Client: The target is a bacterial protein-N(pi)-phosphohistidine--D-fructose phosphotransferase.

Target sequence: MKIIAITACPTGIAHTYMAAECLERAGAQLGHQVKVETQGAMGVENRLTEDDIAGADALILAADIPVTGRERFDGVPRILEVPVQQAIRNPAEIFGRLP

Starting antibody Fv, with heavy (HC) and light (LC) chains each numbered sequentially: VH: QVQLVQSGAEVKKPGASVKVSCKAFGYTFTDYPIHWVRQAPGQGLEWVGWIGTDSGTIKYAQKFQGRVTMTRDTSISTAYMELSRLRSDDTAVYYCARQFRKGDQTYFDVWGQGTMVTVSS VL: DIQMTQSPSSVSASVGDRVTIACRASQDINIYLNWYQQRPGKAPQLLIYAASNLQSGVPSRFSGSGSGTDFTLTINSLQPEDFATYYCQQAVSATWTFGGGTKLEIK

Structure prediction before any mutation:
Amino acid sequence: MKIIAITACPTGIAHTYMAAECLERAGAQLGHQVKVETQGAMGVENRLTEDDIAGADALILAADIPVTGRERFDGVPRILEVPVQQAIRNPAEIFGRLP
Amino acid sequence: QVQLVQSGAEVKKPGASVKVSCKAFGYTFTDYPIHWVRQAPGQGLEWVGWIGTDSGTIKYAQKFQGRVTMTRDTSISTAYMELSRLRSDDTAVYYCARQFRKGDQTYFDVWGQGTMVTVSS
Amino acid sequence: DIQMTQSPSSVSASVGDRVTIACRASQDINIYLNWYQQRPGKAPQLLIYAASNLQSGVPSRFSGSGSGTDFTLTINSLQPEDFATYYCQQAVSATWTFGGGTKLEIK
């Protein structure tokens, strides 16, 4: 599957970037194409392009705070909202909710 | 009360363009994406693409990439689909449909009445 | 792309019959399959979402079942107004594929 994600935590530091890495690694091990935008203390990094969003089968929203530009994803078929800590501790379970 | 109302039937020559409108009533237009689906006479449903009515994000089916343009005007709650370089096999009824989301489930819950586009030489 | 195959392409049945229509996905789509009804000359209408949930206002003689790749739509006690074409649709991938349709004709 082609999967996009956003990670964002209240401090915008370690958990934001750790969740992104965990999602990328676990998704790749499961045979998914994964791109993660982080909305952290240094601003938006690895920004999802219009092509990334338009081609996405699912969005994993791993955010403990409101994310910037959430309306971009209104047409994505599947949207999973999860706590940032779940993306760190058990990313494989998140991917298991997808078909 | 919720409905999508489309513009009237069109007859076009090959090589021309057509622009179909889809006006929303009875709900907040910017809360839901609009999809376009076409149906050639006697044939099945073919997905053309979608537009995010709030963001303007678009996705076109590969078959239509380069010939279709989807836009919207949020001030009048209207989505548009324009198809260029028309050919006879573009003859179809063109539908707009609202994408609804309930939890992790999504579907097209409201459809416009359809717009017949006939392309003939 | 996920291919959606419907069978049969058409079926002829009598009022009161039980009719079953099949839809098969080329890959696992979990329960994320929708069914639409299209009466002659009309726009499609949502019938069932997420394999088995009836849309508001849909008669209880309609039911859906299945998960993974194999899905069925069942009409118990067929009525004259059920004369229509039925389409399945996957809601998993960004290509939003429909099945080819099953035309239900009433004898």
């Amino acid at each position: 599957m082609k999967i996009i994600a956003i990670t964002a935590c209240p401090t915008g530091i370690a958990h934001t970037y750790m969740a992104a890495e965990c999602l990328e690694r676990a998704g790749a091990q499961l045979g998914h194409q994964v791109k993660v935008e982080t909305q952290g203390a240094m601003g938006v990094e690895n920004r999802l392009t219009e092509d990334d969003i338009a081609g996405a089968d699912a969005l994993i929203l791993a955010a403990d705070i409101p994310v910037t530009g959430r309306e971009r994803f209104d047409g994505v078929p599947r949207i999973l909202e999860v706590p940032v800590q779940q993306a760190i501790r058990n990313p494989a379970e998140i991917f298991g909710r997808l078909p | 009360q919720v409905q999508l109302v489309q513009s009237g039937a069109e007859v076009k020559k090959p090589g021309a363009s057509v622009k179909v409108s889809c006006k929303a009533f009875g709900y907040t237009f910017t809360d839901y994406p609009i999809h376009w689906v076409r149906q050639a006479p006697g044939q099945g449903l073919e997905w053309v693409g979608w537009i995010g009515t709030d963001s303007g994000t678009i996705k076109y089916a590969q078959k239509f990439q380069g010939r279709v343009t989807m836009t919207r005007d949020t001030s009048i709650s209207t989505a548009y689909m324009e198809l260029s370089r028309l050919r006879s096999d573009d003859t179809a009824v063109y539908y707009c449909a609202r994408q609804f989301r309930k939890g992790d489930q999504t579907y097209f819950d409201v459809w416009g009445q359809g717009t017949m586009v006939t392309v003939s030489s | 792309d996920i291919q959606m195959t419907q069978s049969p392409s058409s079926v002829s049945a009598s009022v009161g019959d039980r009719v079953t229509i099949a839809c098969r996905a080329s890959q696992d789509i979990n329960i994320y399959l929708n069914w639409y009804q299209q009466r002659p000359g009309k726009a499609p209408q949502l019938l069932i979402y997420a394999a088995s949930n009836l849309q508001s206002g849909v008669p209880s003689r309609f039911s859906g079942s299945g998960s993974g790749t194999d899905f069925t739509l069942t009409i118990n006690s067929l009525q004259p107004e059920d004369f229509a074409t039925y389409y399945c649709q996957q809601a998993v991938s960004a290509t939003w594929t429909f099945g080819g349709g099953t035309k239900l004709e009433i004898k």

Consultant: Every structure and binding outcome here is a computational prediction, not an assay result.

Client: What does LC Ala94→Asn/Trp96→Thr do?

Consultant: The predicted effect is strongly negative. LC Ala94 lies against target Gly55 and forms a backbone hydrogen bond with target Asp57, while LC Trp96 covers target Pro77. With both replaced, no reliable pose emerges, and neither replacement can be blamed alone.

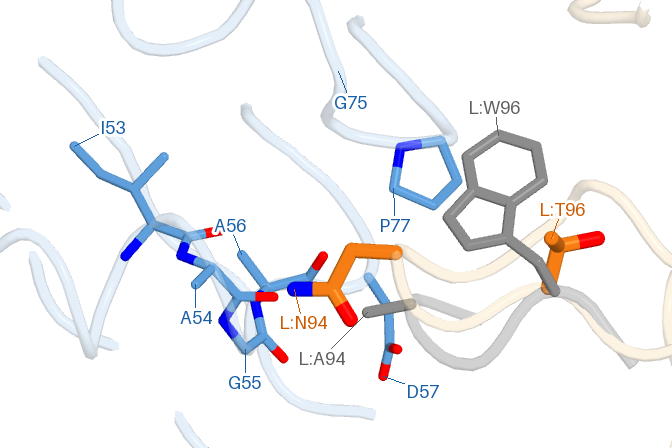
LC Ala94→Asn/Trp96→Thr overlaid on the earlier pose near target Gly55, Asp57 and Pro77, with old side chains gray, new ones orange and target residues blue. Each close-up shows one of several predicted models, with close polar atoms joined by dashes; some don't hold up in repeat predictions, and the text doesn't count them.

Client: What about LC Tyr32→Ile?

Consultant: It is predicted to impair binding. Tyrosine rests against target Arg78 and hydrogen-bonds to it. Isoleucine keeps the contact without the bond and reaches target Pro99, while HC Asp104 picks up target Leu80. Those gains do not compensate, perhaps because a branched side chain fits arginine less well than a flat ring.

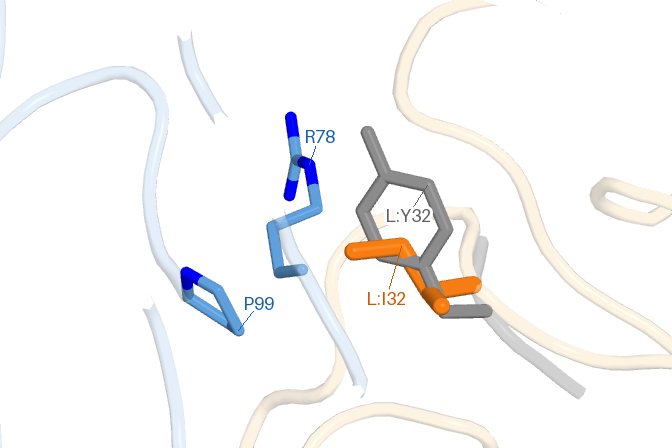
LC Tyr32→Ile beside target Arg78 and Pro99.

Client: And HC Ser55→Gly?

Consultant: The predicted effect is sharply negative. Serine sits against target Glu71, whereas the glycine variant cannot be placed with confidence. Removing the side chain may both cost that contact and loosen the CDR-H2 loop.

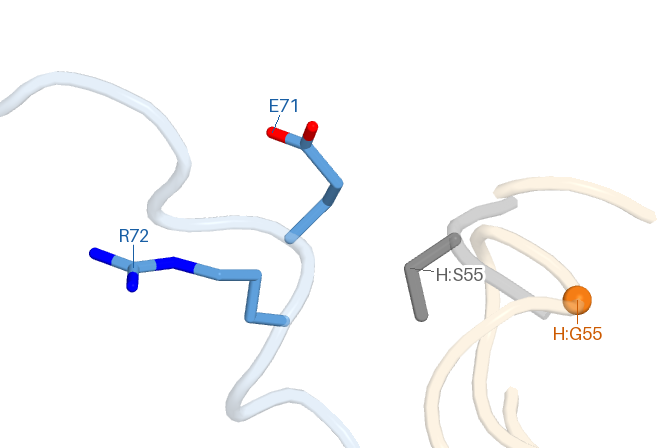
HC Ser55→Gly overlaid on the earlier pose near target Glu71 and Arg72.

Client: How does HC Arg101→Phe fare in CDR-H3?

Consultant: It is predicted to impair binding severely. Arginine hydrogen-bonds to the target backbone at Asp74, Val76 and Pro77 and leans on target Ile79. A phenyl ring cannot donate those bonds, which may explain why no convincing pose remains.

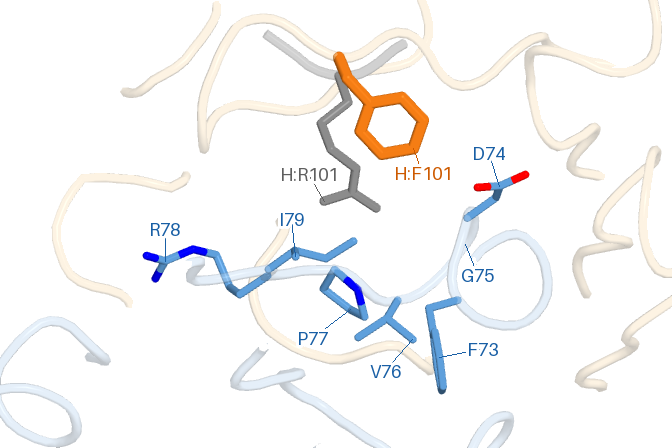
HC Arg101→Phe overlaid on the earlier pose along target Asp74 to Ile79.

Client: What if the replacement is HC Arg101→Gln?

Consultant: Again the predicted effect is strongly negative, with no dependable pose. Glutamine can donate hydrogen bonds, but it is shorter and neutral. Engaging that stretch of target backbone probably takes arginine's reach and broad guanidinium group.

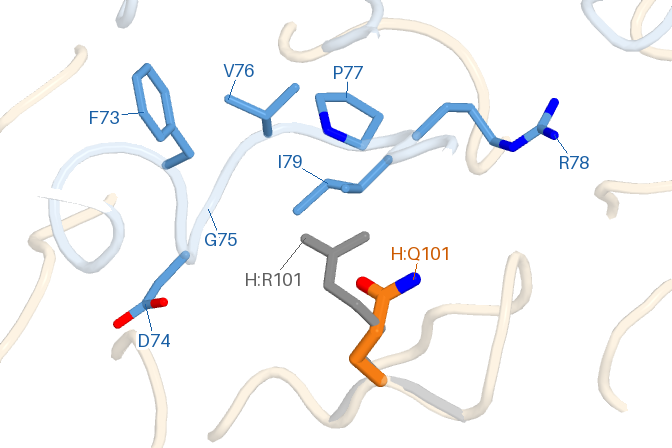
HC Arg101→Gln overlaid on the earlier pose near target Asp74, Val76 and Pro77.

Client: What happens with LC Tyr32→Gln?

Consultant: Predicted binding is about unchanged, so the starting design remains the current lead. Glutamine stays against target Arg78 without tyrosine's hydrogen bond, suggesting that the bond is dispensable.

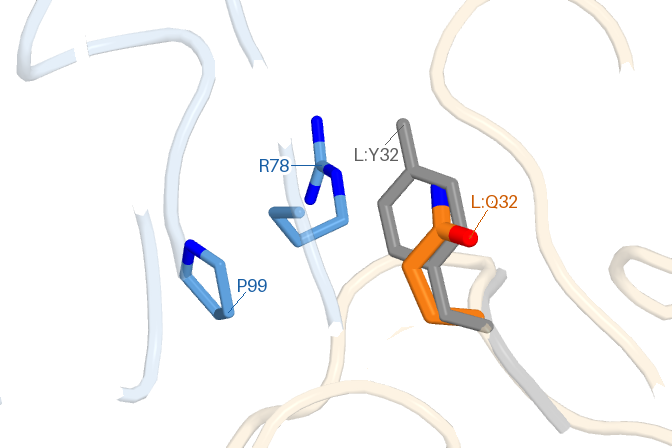
LC Tyr32→Gln beside target Arg78 and Pro99.

Client: And the step HC Pro33→His/Lys59→Val?

Consultant: The predicted effect is neutral, and the pair is not kept. Originally HC Pro33 touches target Asp74 and Gly75, and HC Lys59 touches target Ala54. The variant binds in a different modelled pose: histidine contacts target Met42 and Glu45 and hydrogen-bonds to the Met42 backbone, while valine has no consistent partner. This says little about how either suits the original site.

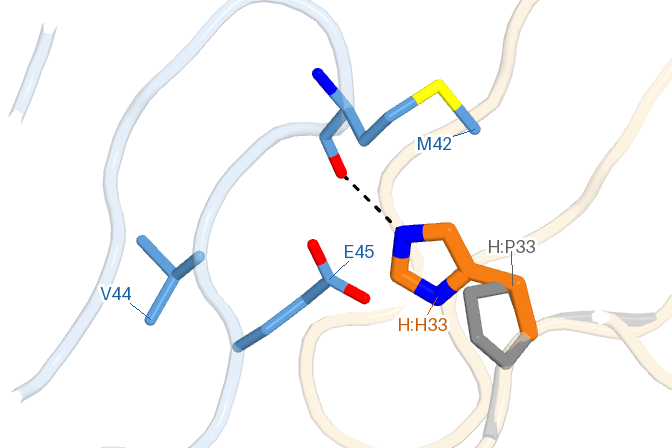
HC Pro33→His near target Met42 and Glu45, with the old binder overlaid on the new pose.

Client: What does LC Ala94→Leu do?

Consultant: It is predicted to impair binding greatly, leaving the pose uncertain. Alanine fits closely against target Gly55, so a bulkier side chain may push CDR-L3 away and disturb its backbone hydrogen bond with target Asp57.

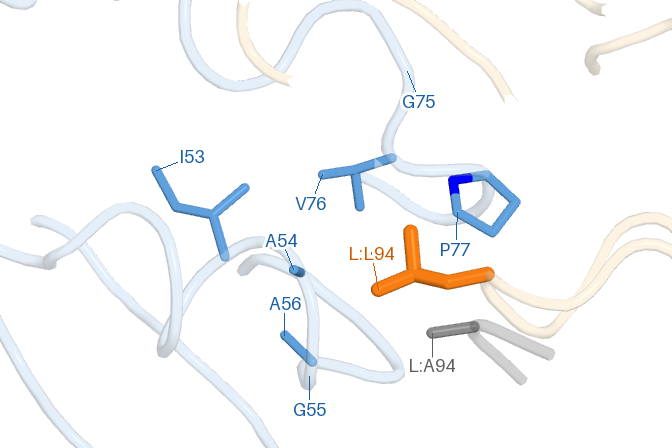
LC Ala94→Leu near target Ala54, Gly55 and Ala56.

Client: And LC Trp96→Met?

Consultant: The predicted effect is heavily negative, and no trustworthy pose results. Methionine is hydrophobic too, but its flexible chain probably cannot replace the broad aromatic face that tryptophan offers target Pro77.

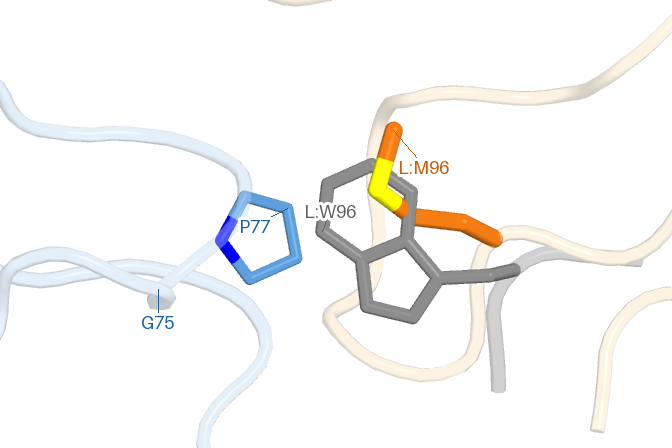
LC Trp96→Met overlaid on the earlier pose near target Gly75 and Pro77.

Client: How about HC Asp54→Leu?

Consultant: It makes little predicted difference and is not adopted. Aspartate puts a negative charge beside target Glu71. Leucine keeps the contact and removes the like charge, so that repulsion alone does not seem to be limiting.

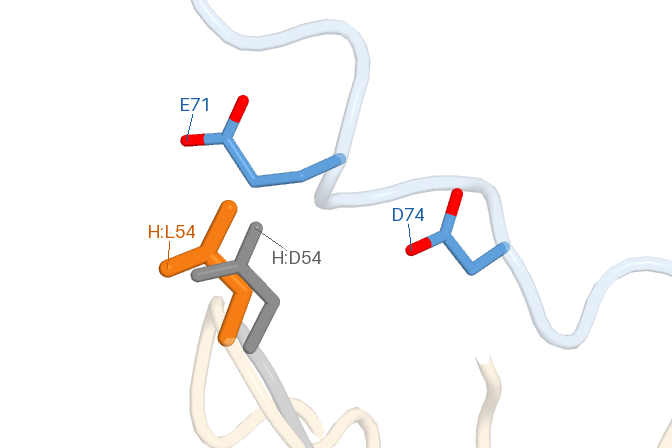
HC Asp54→Leu beside target Glu71 and Asp74.

Client: What comes of LC Tyr32→Phe?

Consultant: This is predicted to improve binding and becomes the current lead. The ring still lies against target Arg78, though the hydrogen bond is gone. Since glutamine is neutral in effect and isoleucine unfavorable, the likely preference is a flat, nonpolar face, with tyrosine's hydroxyl perhaps costing more to desolvate than its bond repays.

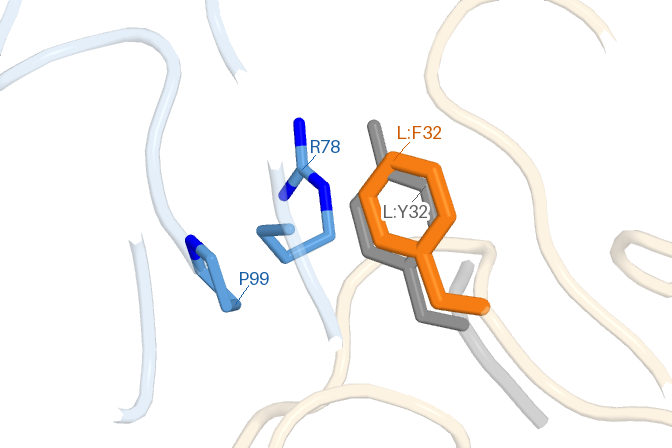
LC Tyr32→Phe beside target Arg78 and Pro99.

Client: On that lead, what about HC Arg101→Tyr/Asp104→Tyr?

Consultant: The predicted effect is strongly negative, with no credible pose. The step removes both the arginine that grips the target backbone and the aspartate that forms a salt bridge and a backbone hydrogen bond with target Arg78. Losing HC Arg101 could be enough, so the importance of HC Asp104 is unresolved.

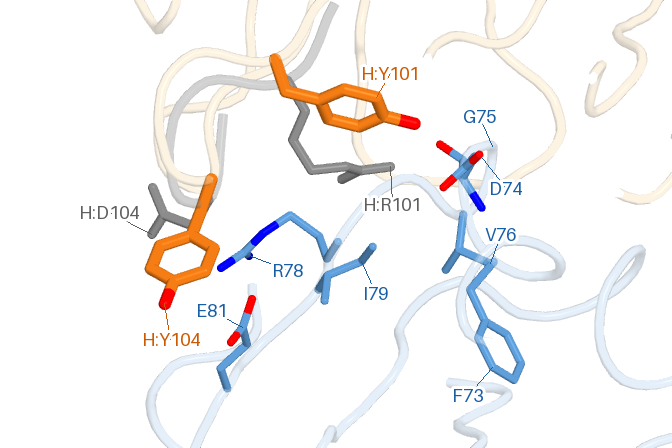
HC Arg101→Tyr/Asp104→Tyr overlaid on the earlier pose near target Asp74, Val76 and Arg78.

Client: And HC Asp54→Lys/LC Ser93→Phe?

Consultant: The predicted effect is positive, and both enter the current lead. Lysine keeps the contact with target Glu71 and offers an opposite charge, though no salt bridge appears. LC Ser93 only grazes target Asp57 and Pro77, whereas phenylalanine settles against Asp57. Elsewhere, LC Asp28 gains contact with target Pro99, and LC Ala94 loses target Gly55. Better charge matching, added surface or both could be responsible.

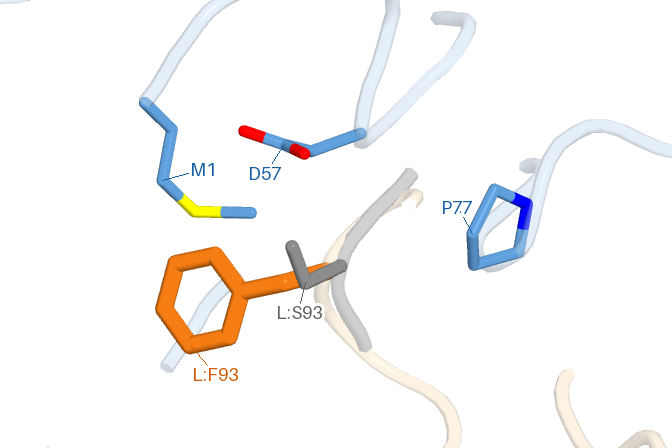
LC Ser93→Phe near target Met1, Asp57 and Pro77.

Client: What does the reversal LC Phe32→Tyr do?

Consultant: It is predicted to impair binding, so phenylalanine stays. Both rings contact target Arg78, and tyrosine restores the hydrogen bond. As before, an extra hydrogen bond need not be a net gain.

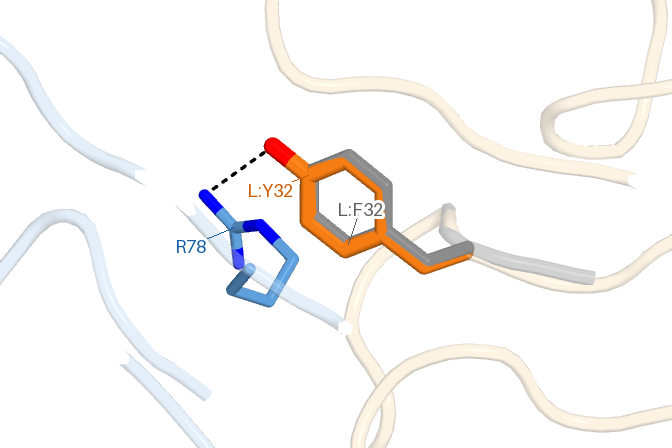
LC Phe32→Tyr beside target Arg78.

Client: How does HC Trp50→Asn fare?

Consultant: Predicted binding stays about level, and the current lead keeps tryptophan. Its ring rests on target Gly75, which asparagine hardly reaches. Other shifts may compensate: HC Gln99 hydrogen-bonds to the backbone of target Asp74, HC Thr106 trades packing against target Pro77 for a bond to its backbone, and LC Val92 meets target Met1.

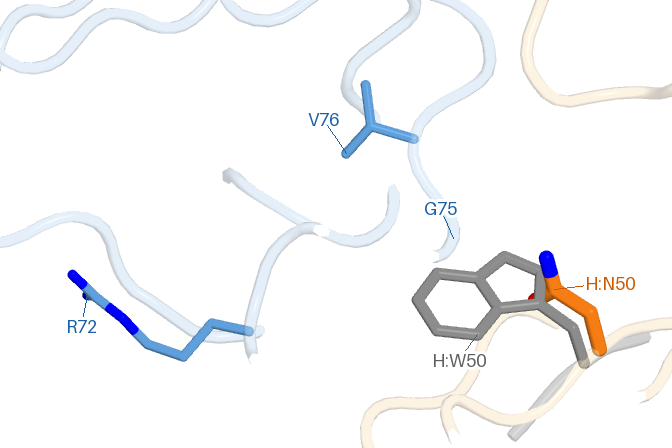
HC Trp50→Asn near target Arg72, Gly75 and Val76.

Client: And HC Thr57→Ile?

Consultant: The predicted effect is positive, making this the current lead. Threonine merely brushes target Ile53 and Arg72, while isoleucine nestles against both and against target Glu50. The more hydrophobic side chain plausibly suits a helical patch formed by Ile53 and the carbon stems of its charged neighbors. HC Gln99 also gains a hydrogen bond to the backbone of target Asp74, while HC Pro33 loses target Gly75.

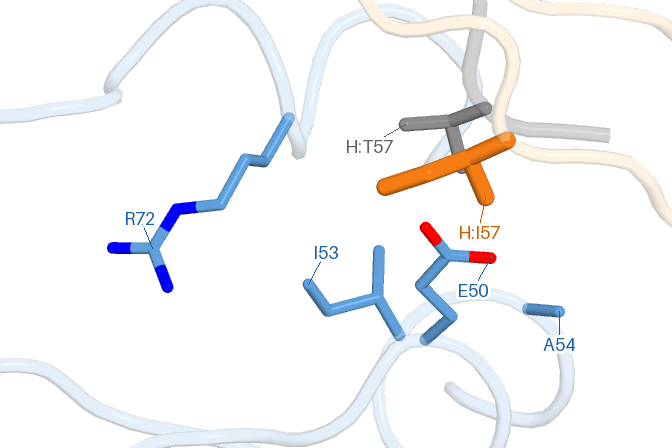
HC Thr57→Ile among target Glu50, Ile53 and Arg72.

Client: What about LC Ile29→Val?

Consultant: No real change is predicted, so isoleucine stays. Either side chain only skims target Pro99, leaving little contact to gain or lose.

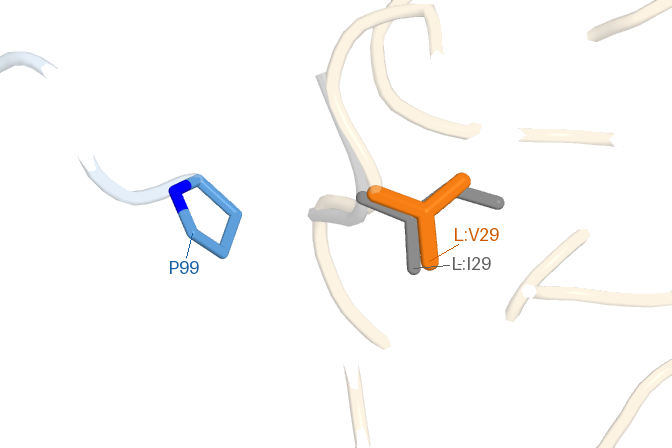
LC Ile29→Val near target Pro99.

Client: Which design comes out best overall?

Consultant: The one carrying HC Asp54→Lys/Thr57→Ile and LC Tyr32→Phe/Ser93→Phe. It is predicted to bind far better than the start, with a confidently modelled interface.

Its sequence is: VH: QVQLVQSGAEVKKPGASVKVSCKAFGYTFTDYPIHWVRQAPGQGLEWVGWIGTKSGIIKYAQKFQGRVTMTRDTSISTAYMELSRLRSDDTAVYYCARQFRKGDQTYFDVWGQGTMVTVSS VL: DIQMTQSPSSVSASVGDRVTIACRASQDINIFLNWYQQRPGKAPQLLIYAASNLQSGVPSRFSGSGSGTDFTLTINSLQPEDFATYYCQQAVFATWTFGGGTKLEIK

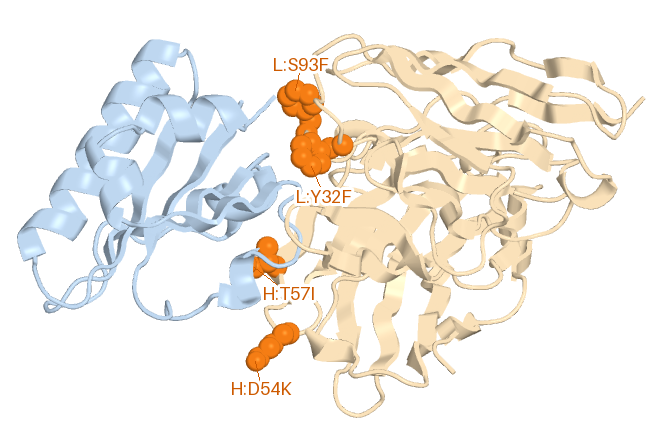
The whole final complex, with the target pale blue, the binder pale orange and side chains that differ from the start as orange spheres.

Client: So what does this target want from a binder?

Consultant: The predictions favor arginine at HC 101 to bond with the target backbone from Asp74 to Pro77, tryptophan at LC 96 over target Pro77, a small alanine at LC 94 and serine at HC 55. Around target Arg78, they favor phenylalanine at LC 32, with the salt bridge from HC Asp104 retained. Hydrophobic isoleucine at HC 57 suits the patch around target Ile53. Lysine at HC 54 and phenylalanine at LC 93 are supported only as a pair, while HC 50 and LC 29 tolerate the replacements tried.

The predictions argue against aromatic or shorter neutral substitutes for HC Arg101, bulk at LC 94, losing the ring at LC 96, glycine at HC 55, and isoleucine or a restored hydroxyl at LC 32.